Scientist: Our target is an HMA domain-containing protein from Cytophagales, possibly just one domain of it. The site spans two helices and their neighbouring loops.

The target sequence is: MDKQIKFKTNVKCGACVAGITPAMDNLKAKHWEVDLTSPDRILTVQGEIKPEEIKAALDRSGYKGESI

The starting minibinder, 94 residues long, is: SDEEEGRRLLRRLIRILRSLPPELREEIKRRLRRFAESEDIRDAHPDFADDVEKIFRRLGVDPSEFFDALFKLMLVFRGDERSFRRFLRELVRN

Structure prediction before any mutation:
Amino acid sequence: MDKQIKFKTNVKCGACVAGITPAMDNLKAKHWEVDLTSPDRILTVQGEIKPEEIKAALDRSGYKGESI
Amino acid sequence: SDEEEGRRLLRRLIRILRSLPPELREEIKRRLRRFAESEDIRDAHPDFADDVEKIFRRLGVDPSEFFDALFKLMLVFRGDERSFRRFLRELVRN
């Protein structure tokens, strides 16, 4: 069963997405993406990943996020 | 050490900025100064990145090397904002 977690983030542009990519890739999620067109810049993560791990990845990359 | 790696990344950033036309280098330095003086680096980071990316694109220059060095600089200090700000201020001065 694919589990999906969403985060509100302050990621804003392609440079921001590139900035979080190393930490997000290390999570080994099935899939992740950021919707840069959404007002809240929603990060969606699919796989068996805990919200705490996603928050830590954003923090290490110098960005903010809150699970929804 | 973190300081040695930080200095190496700083030298790389200085070289990148010096390769730009002076007018545009000063635009980026103004953004760097504002970023270094921000109340919370993580709050300011997205707007800073967006602004600087647009400046590079206007120049027709690929911003990848600049952001690679800058993001690594932030990671070297693992969110230690004081050290990161110190290096940003040094970058602005050079």
């Amino acid at each position: 069963m694919d589990k999906q977690i969403k985060f509100k983030t302050n990621v804003k542009c392609g440079a921001c997405v590139a900035g979080i990519t190393p930490a997000m890739d290390n999570l080994k999620a099935k899939h992740w993406e950021v919707d840069l067109t959404s007002p809240d810049r929603i990060l969606t993560v699919q796989g068996e990943i805990k919200p705490e791990e996603i928050k830590a990845a954003l923090d290490r990359s110098g960005y903010k996020g809150e699970s929804i | 050490s973190d300081e040695e790696e930080g200095r190496r990344l700083l030298r790389r950033l200085i070289r990148i900025l010096r390769s730009l036309p002076p007018e545009l280098r000063e635009e980026i330095k103004r953004r760097l100064r504002r970023f270094a003086e921000s109340e919370d680096i993580r709050d300011a980071h997205p707007d800073f990145a967006d602004d600087v990316e647009k400046i590079f694109r206007r120049l027709g220059v690929d911003p990848s090397e600049f952001f690679d060095a800058l993001f690594k600089l932030m990671l070297v200090f693992r969110g230690d904002e004081r050290s990161f700000r110190r290096f940003l201020r040094e970058l602005v001065r050079n």

Colleague: All structures and outcomes here are computed, not measured by experiment. Each mutant edits the binder and is compared with the parent sequence, the best design so far.

Scientist: The start has no reliable pose, hence no contacts to go by. With p.His45Gln in helix 3 and p.Met74Arg in helix 4, is the predicted complex more or less stable?

Colleague: Far more stable, and both edits carry forward. Gln45 hydrogen-bonds to the backbone of target Ser61 and rests against Gly62 and Tyr63, while Arg74 also meets Gly62. Together they probably anchor this loop.

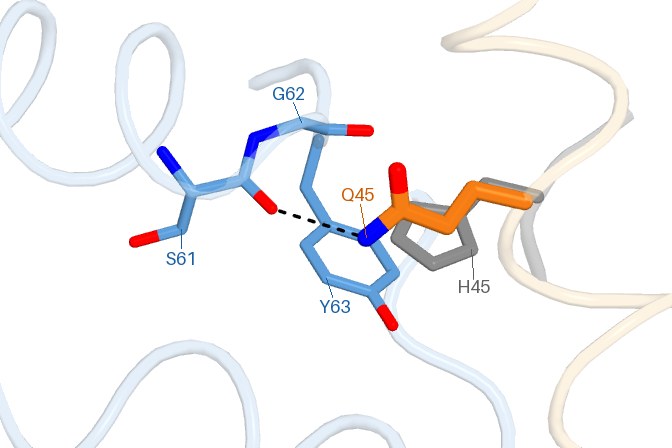
Edit p.His45Gln by target Ser61, Gly62 and Tyr63, with the old side chain gray, the new orange and the target blue. In every panel, a dashed line is a polar contact in that particular model; the text counts only contacts that most of the models share.

Scientist: Binder Leu75 contacts target Pro22 and Arg60, and Arg78, in the following loop, grazes Arg60. Could p.Leu75Val with p.Arg78His tighten the modelled hold?

Colleague: Yes, so this becomes the parent sequence. Val75 only brushes Arg60, but His78 settles against it, and binder Asp50 gains a salt bridge to target Lys12. Removing a positive charge near Arg60 may help.

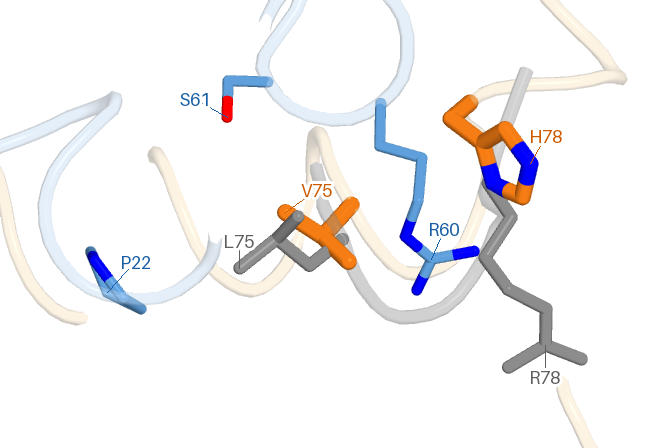
Edits p.Leu75Val and p.Arg78His by target Pro22, Arg60 and Ser61.

Scientist: Binder Asp40 and Asp47 pair with target Lys64 and Lys12, Gln45 bonds to Ser61, and Val75 skims Arg60. Are p.Asp40Tyr, p.Gln45Leu, p.Asp47Tyr and p.Val75Glu a predicted upgrade?

Colleague: No, a large downgrade, with no dependable pose. Giving up two salt bridges and a hydrogen bond is the likely cost.

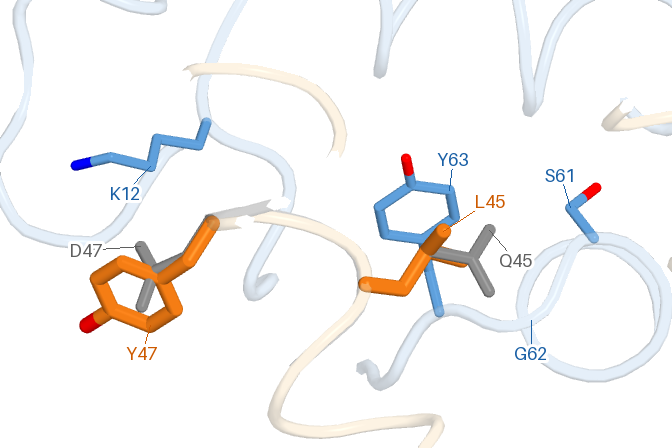
Edits p.Gln45Leu and p.Asp47Tyr by target Lys12, Ser61, Gly62 and Tyr63.

Scientist: Binder Ala49 grazes target Cys13, Ala15, Cys16 and Tyr63. Phe67 and Phe71 cover Ala15, Phe71 also Gly19, and Arg74 meets Gly62. What do p.Ala49Glu, p.Phe67Tyr, p.Phe71Val and p.Arg74Asn do to predicted stability?

Colleague: It falls sharply, and the pose becomes uncertain. Glutamate may be too large and charged for that snug spot, though any of the four could contribute.

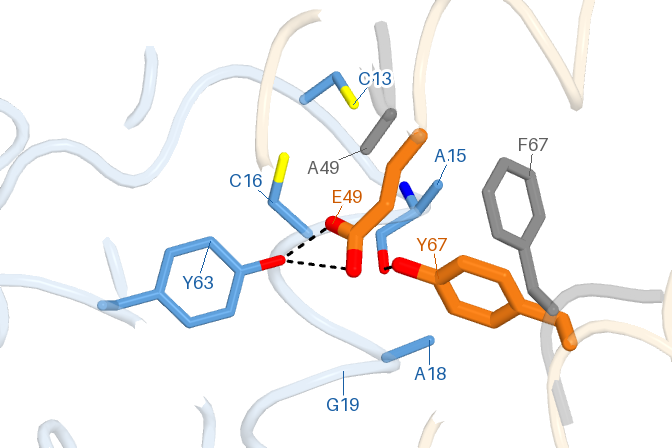
Edits p.Ala49Glu and p.Phe67Tyr by target Cys13, Ala15, Cys16 and Tyr63.

Scientist: Binder Asp50 bridges to target Lys12 and touches Cys13, while Asp68 has no steady partner. Could p.Asp50Ala with p.Asp68Ile give a tighter hold?

Colleague: No, the predicted hold is much looser. Ala50 keeps both neighbours without the bridge, and Ile68 finds nothing. Binder Phe71 leaves target Ala15, and binder Arg42 nears the like-charged Lys64, so the loss may be spread around.

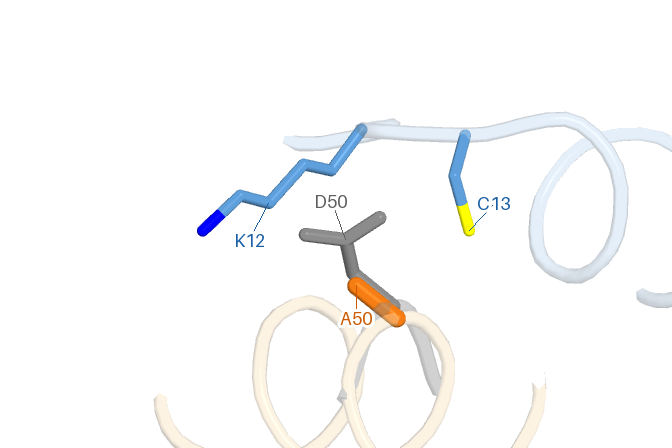
Edit p.Asp50Ala by target Lys12 and Cys13.

Scientist: In binder helix 4, Leu70 makes no lasting contact, and Phe71 lies on target Ala15 and Gly19. Is p.Leu70Phe with p.Phe71Gly an upgrade?

Colleague: No, a predicted downgrade. Neither new residue engages the target, so the ring's packing seems to go unreplaced.

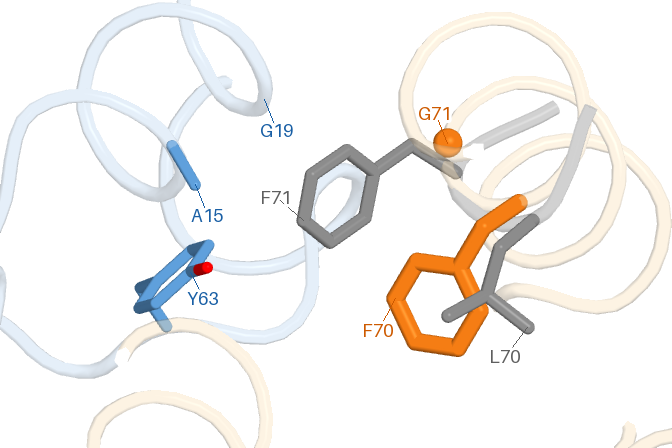
Edits p.Phe71Gly and p.Leu70Phe by target Ala15, Gly19 and Tyr63.

Scientist: Binder Pro22, in helix 2, has no steady target contact, and Asp50 pairs with target Lys12. Do p.Pro22Arg and p.Asp50Ala make the complex more or less stable?

Colleague: Far less stable in the prediction. Arg22 stays unengaged, Ala50 only grazes Lys12 and Cys13, and binder His78 loses target Arg60. Again, nothing appears to compensate for the bridge.

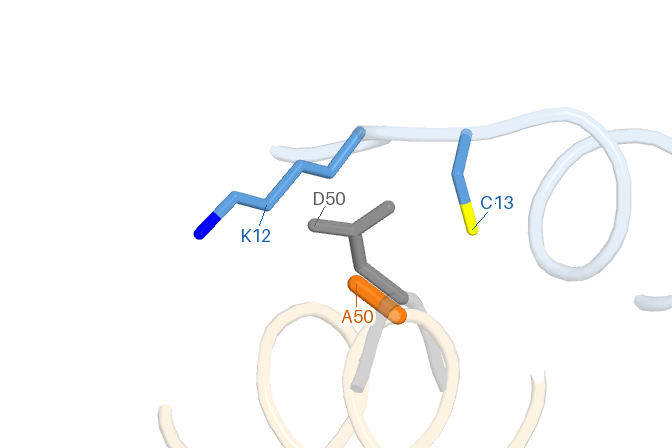
Edit p.Asp50Ala by target Lys12 and Cys13.

Scientist: Binder Arg42 forms a salt bridge with target Asp59, sits near Lys55 and touches Asn10, Gly62 and Lys64. Arg74 meets Gly62. Could p.Arg42His with p.Arg74Asn strengthen the grip?

Colleague: No, it is predicted to weaken greatly. Asn74 bonds to the Ser61 backbone, but His42 loses Asp59, probably because it is shorter and mostly uncharged.

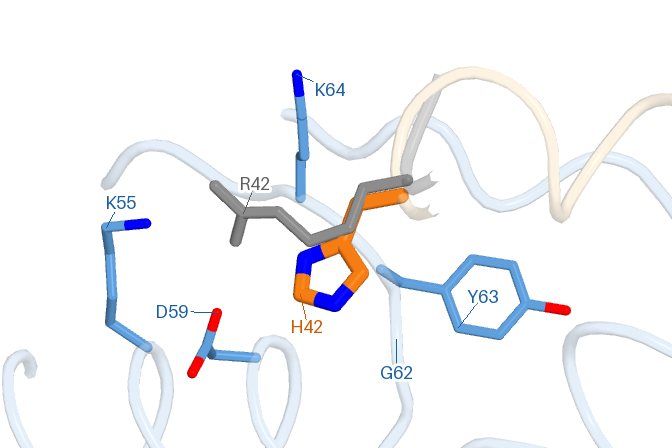
Edit p.Arg42His by target Lys55, Asp59, Gly62 and Lys64.

Scientist: Binder Gln45 bonds to target Ser61, and Pro46 nestles among Asn10, Lys12 and Tyr63. Are p.Gln45Asn and p.Pro46Trp an upgrade?

Colleague: No, a steep predicted downgrade, without a trustworthy pose. Asparagine may fall short of Ser61, and tryptophan may crowd proline's niche.

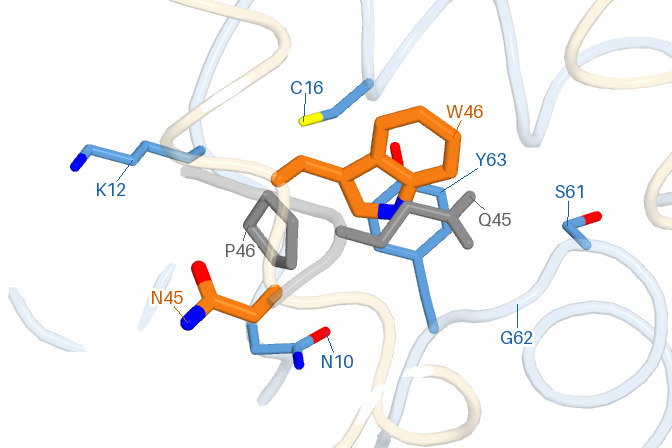
Edits p.Pro46Trp and p.Gln45Asn, overlaid on the parent sequence's pose, by target Asn10, Lys12, Ser61 and Tyr63.

Scientist: Binder Asp43 pairs with target Lys64, near Gln45's bond to Ser61. How stable is the modelled complex with p.Asp43Gly and p.Gln45Ser?

Colleague: Much less stable. Gly43 cannot form the salt bridge, and Ser45 bonds to the Gly62 backbone instead, apparently a poor exchange.

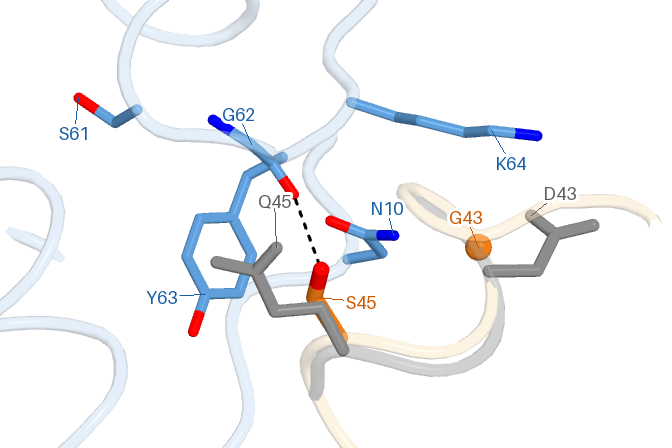
Edits p.Gln45Ser and p.Asp43Gly by target Ser61, Gly62, Tyr63 and Lys64.

Scientist: Binder Asp50 bridges to target Lys12, Phe71 covers Ala15 and Gly19, and Arg57 and Asp68 lack steady partners. Could p.Asp50Ala, p.Arg57Leu, p.Asp68Ile and p.Phe71Gly tighten the hold?

Colleague: Yes, the predicted hold is tighter, and all four enter the parent sequence. Ala50 still touches Lys12, and Leu57 stays unengaged. Ile68 now reaches target Ala18, while binder Glu53, Lys72 and Arg74 gain target Cys13, Pro22 and Ser61. That seems to outweigh losing the links from binder Asp40 to Lys64 and Arg42 to Asn10. Three of these edits appeared in losing mutants, so context matters: perhaps removing the ring lets helix 4 settle where isoleucine can pack.

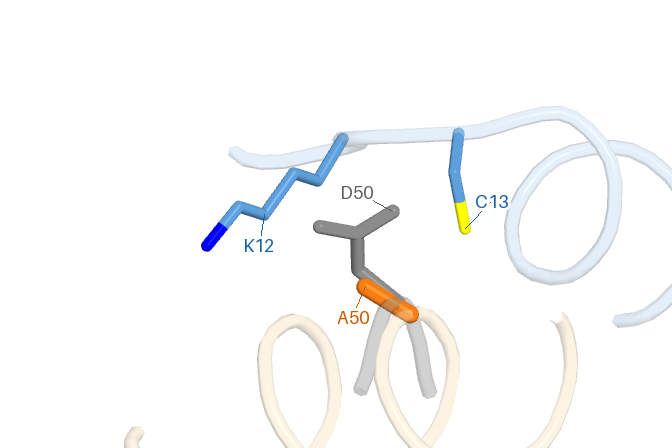
Edit p.Asp50Ala by target Lys12 and Cys13.

Scientist: Binder Asp43 pairs with target Lys64, Pro46 contacts Asn10, Lys12 and Tyr63, Glu53 touches Cys13 and bonds to Ala15's backbone, and Lys72 meets Pro22. Are p.Asp43Glu, p.Pro46Asn, p.Glu53Gln and p.Lys72Leu an upgrade?

Colleague: No, a large predicted downgrade. Glu43 and Leu72 keep their partners, and Asn46 adds backbone hydrogen bonds, but it loses Tyr63 and Gln53 loses Cys13. Close packing may matter more here than added bonds.

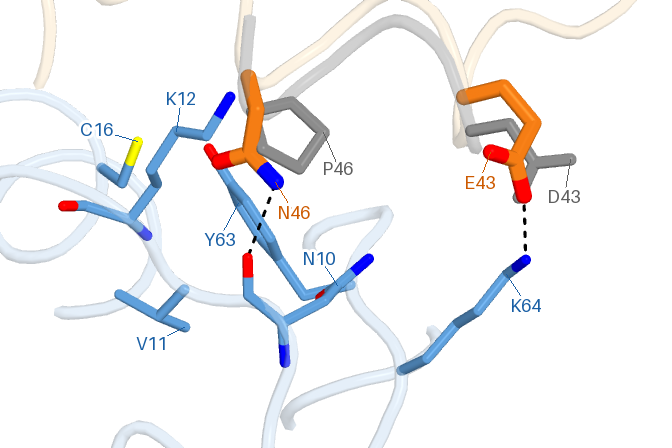
Edits p.Pro46Asn and p.Asp43Glu by target Asn10, Lys12, Tyr63 and Lys64.

Scientist: Binder Glu53 holds target Cys13 and Ala15, and Arg74 lies along Ser61 and Gly62. Do p.Glu53His and p.Arg74Phe raise or lower predicted stability?

Colleague: They lower it greatly. Phe74 adds target Arg60, but His53 loses Cys13 and the Ala15 hydrogen bond. Binder Arg42 gives up its Asp59 bridge and His78 leaves Arg60, losses that gains elsewhere apparently cannot offset.

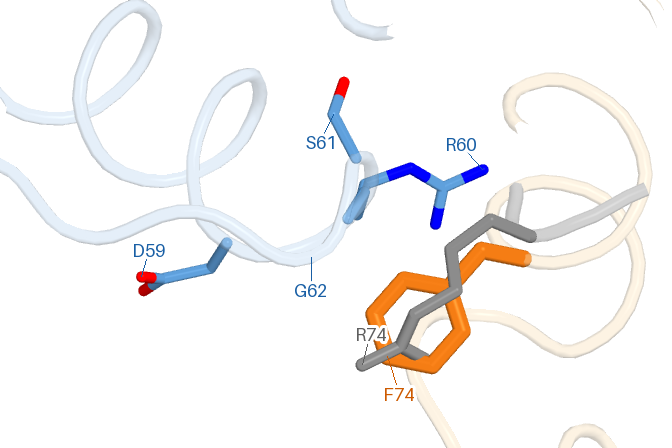
Edit p.Arg74Phe by target Asp59, Arg60, Ser61 and Gly62.

Scientist: Binder Glu4 and Glu27, in helices 1 and 2, have no steady target contacts. Could p.Glu4Arg with p.Glu27Arg tighten the hold?

Colleague: No, the predicted hold stays similar, and the parent sequence stands. Neither arginine reaches the target, which probably explains it.

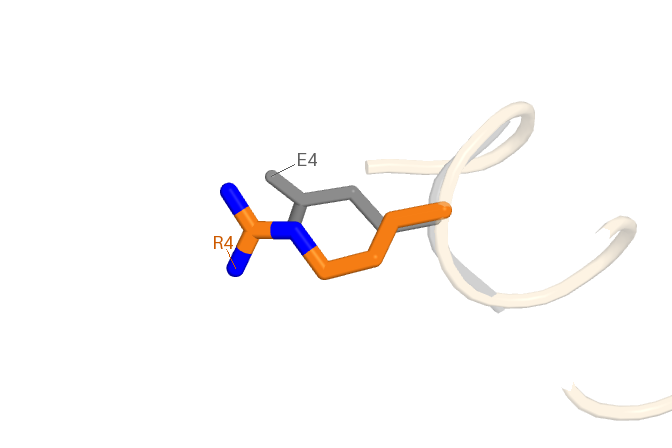
Edit p.Glu4Arg, with no target residue close enough to draw.

Scientist: Binder Gln45 holds target Ser61, Gly62 and Tyr63, and Ile68 rests on Ala18. Is p.Gln45Arg with p.Ile68Ser an upgrade?

Colleague: No, a major predicted downgrade. Arg45 bonds to Ser61 and Tyr63 but leaves Gly62, and Ser68 just skims Ala18 and Pro22. Lost hydrophobic packing is a plausible cause.

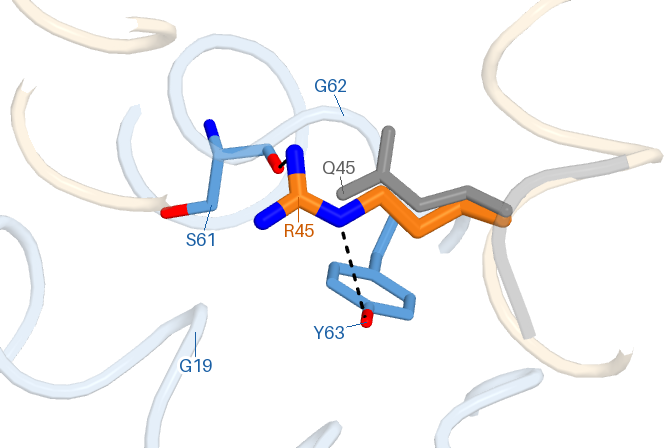
Edit p.Gln45Arg by target Ser61, Gly62 and Tyr63.

Scientist: Binder Ala50 touches target Lys12, Glu53 and Phe67 meet Ala15, and Ile68 meets Ala18. With p.Ala50Gly, p.Glu53Met, p.Phe67Ile and p.Ile68Leu, is the complex more or less stable?

Colleague: Far less stable by prediction, with no convincing pose. Methionine cannot replace glutamate's hydrogen bond, and glycine may loosen helix 3, but the causes are entangled.

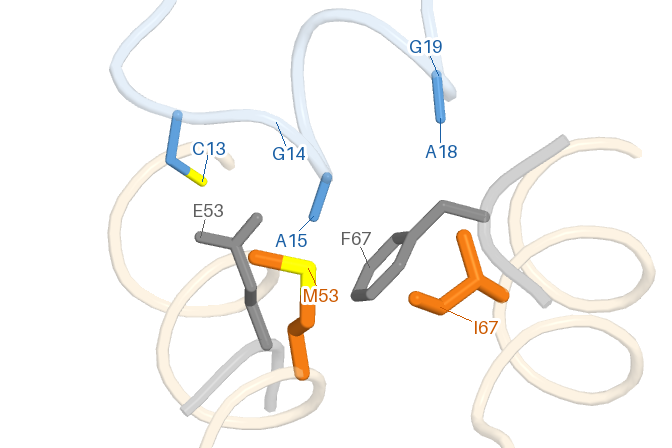
Edits p.Glu53Met and p.Phe67Ile by target Cys13, Ala15, Ala18 and Gly19.

Scientist: Binder Gln45 and Arg74 contact target Ser61 and Gly62, Ile68 meets Ala18, and His78 meets Arg60. Could restoring the starting residues through p.Gln45His, p.Ile68Asp, p.Arg74Met and p.His78Arg tighten the hold?

Colleague: No, the modelled hold is far looser. His45 bonds to Gly62 and Tyr63, and Met74 keeps its neighbours. But Asp68 leaves Ala18, Arg78 only grazes Arg60, and binder Val75 loses it, suggesting that both patches suffer.

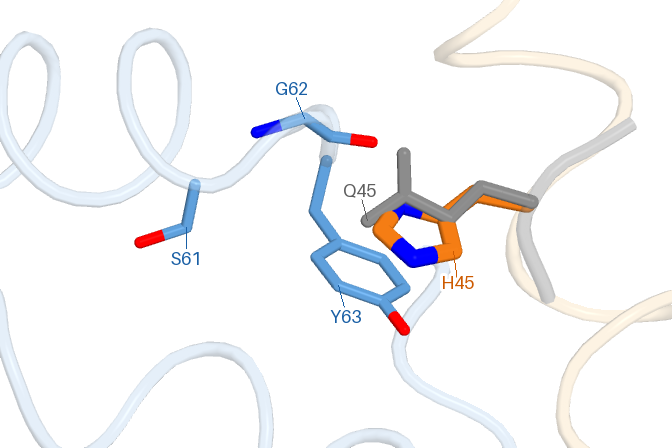
Edit p.Gln45His by target Ser61, Gly62 and Tyr63.

Scientist: Binder Ser19 and Glu90, in helices 1 and 5, make no lasting target contact. Are p.Ser19Arg and p.Glu90Arg an upgrade?

Colleague: No, a predicted sideways move, and neither is kept. Both stay clear of the target, so their charges probably matter little.

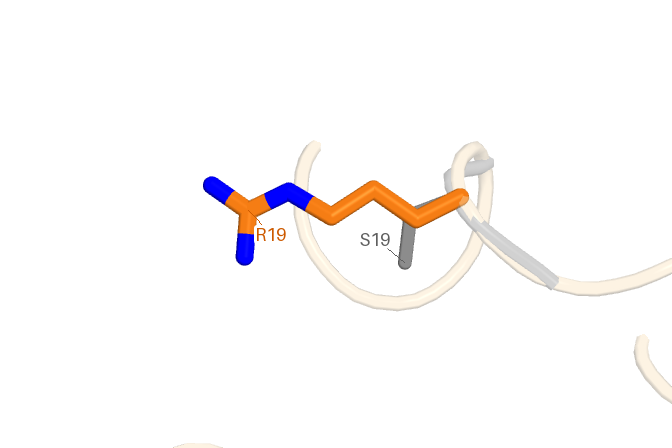
Edit p.Ser19Arg, with no target residue near enough to show.

Scientist: Which design comes out best overall?

Colleague: The one carrying p.His45Gln, p.Asp50Ala, p.Arg57Leu, p.Asp68Ile, p.Phe71Gly, p.Met74Arg, p.Leu75Val and p.Arg78His. It has a confident pose and is predicted to bind far better than the start.

Its sequence is: SDEEEGRRLLRRLIRILRSLPPELREEIKRRLRRFAESEDIRDAQPDFAADVEKIFLRLGVDPSEFFIALGKLRVVFHGDERSFRRFLRELVRN

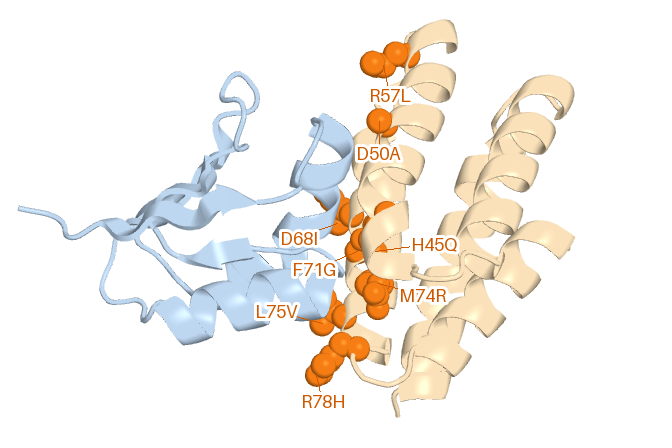
The final complex, with the target pale blue, the binder pale orange and side chains that differ from the start as orange spheres.

Scientist: So what does this target want from a binder?

Colleague: On binder helix 3, the predictions favor complementary charges: Arg42 for target Asp59, and Asp43 and Asp47 for Lys64 and Lys12. They favor glutamine at 45 and glutamate at 53 to bond with the backbone of target Ser61 and Ala15, and compact Pro46 against Tyr63.

Helix 4 supplies packing: Phe67 on target Ala15, hydrophobic Ile68 on Ala18, and long Lys72 and Arg74 on Pro22 and the Ser61–Gly62 turn. Val75 and the loop's His78 cover target Arg60. Ala50 and Gly71 are favored only in combination with Leu57 and Ile68.

The predictions argue against bulk at binder positions 46 and 49, replacing Gln45 or Glu53, and dropping salt bridges without new packing. Adding positive charge away from the interface brings no predicted gain. Since every mutant combines edits, each preference for a single residue remains an inference.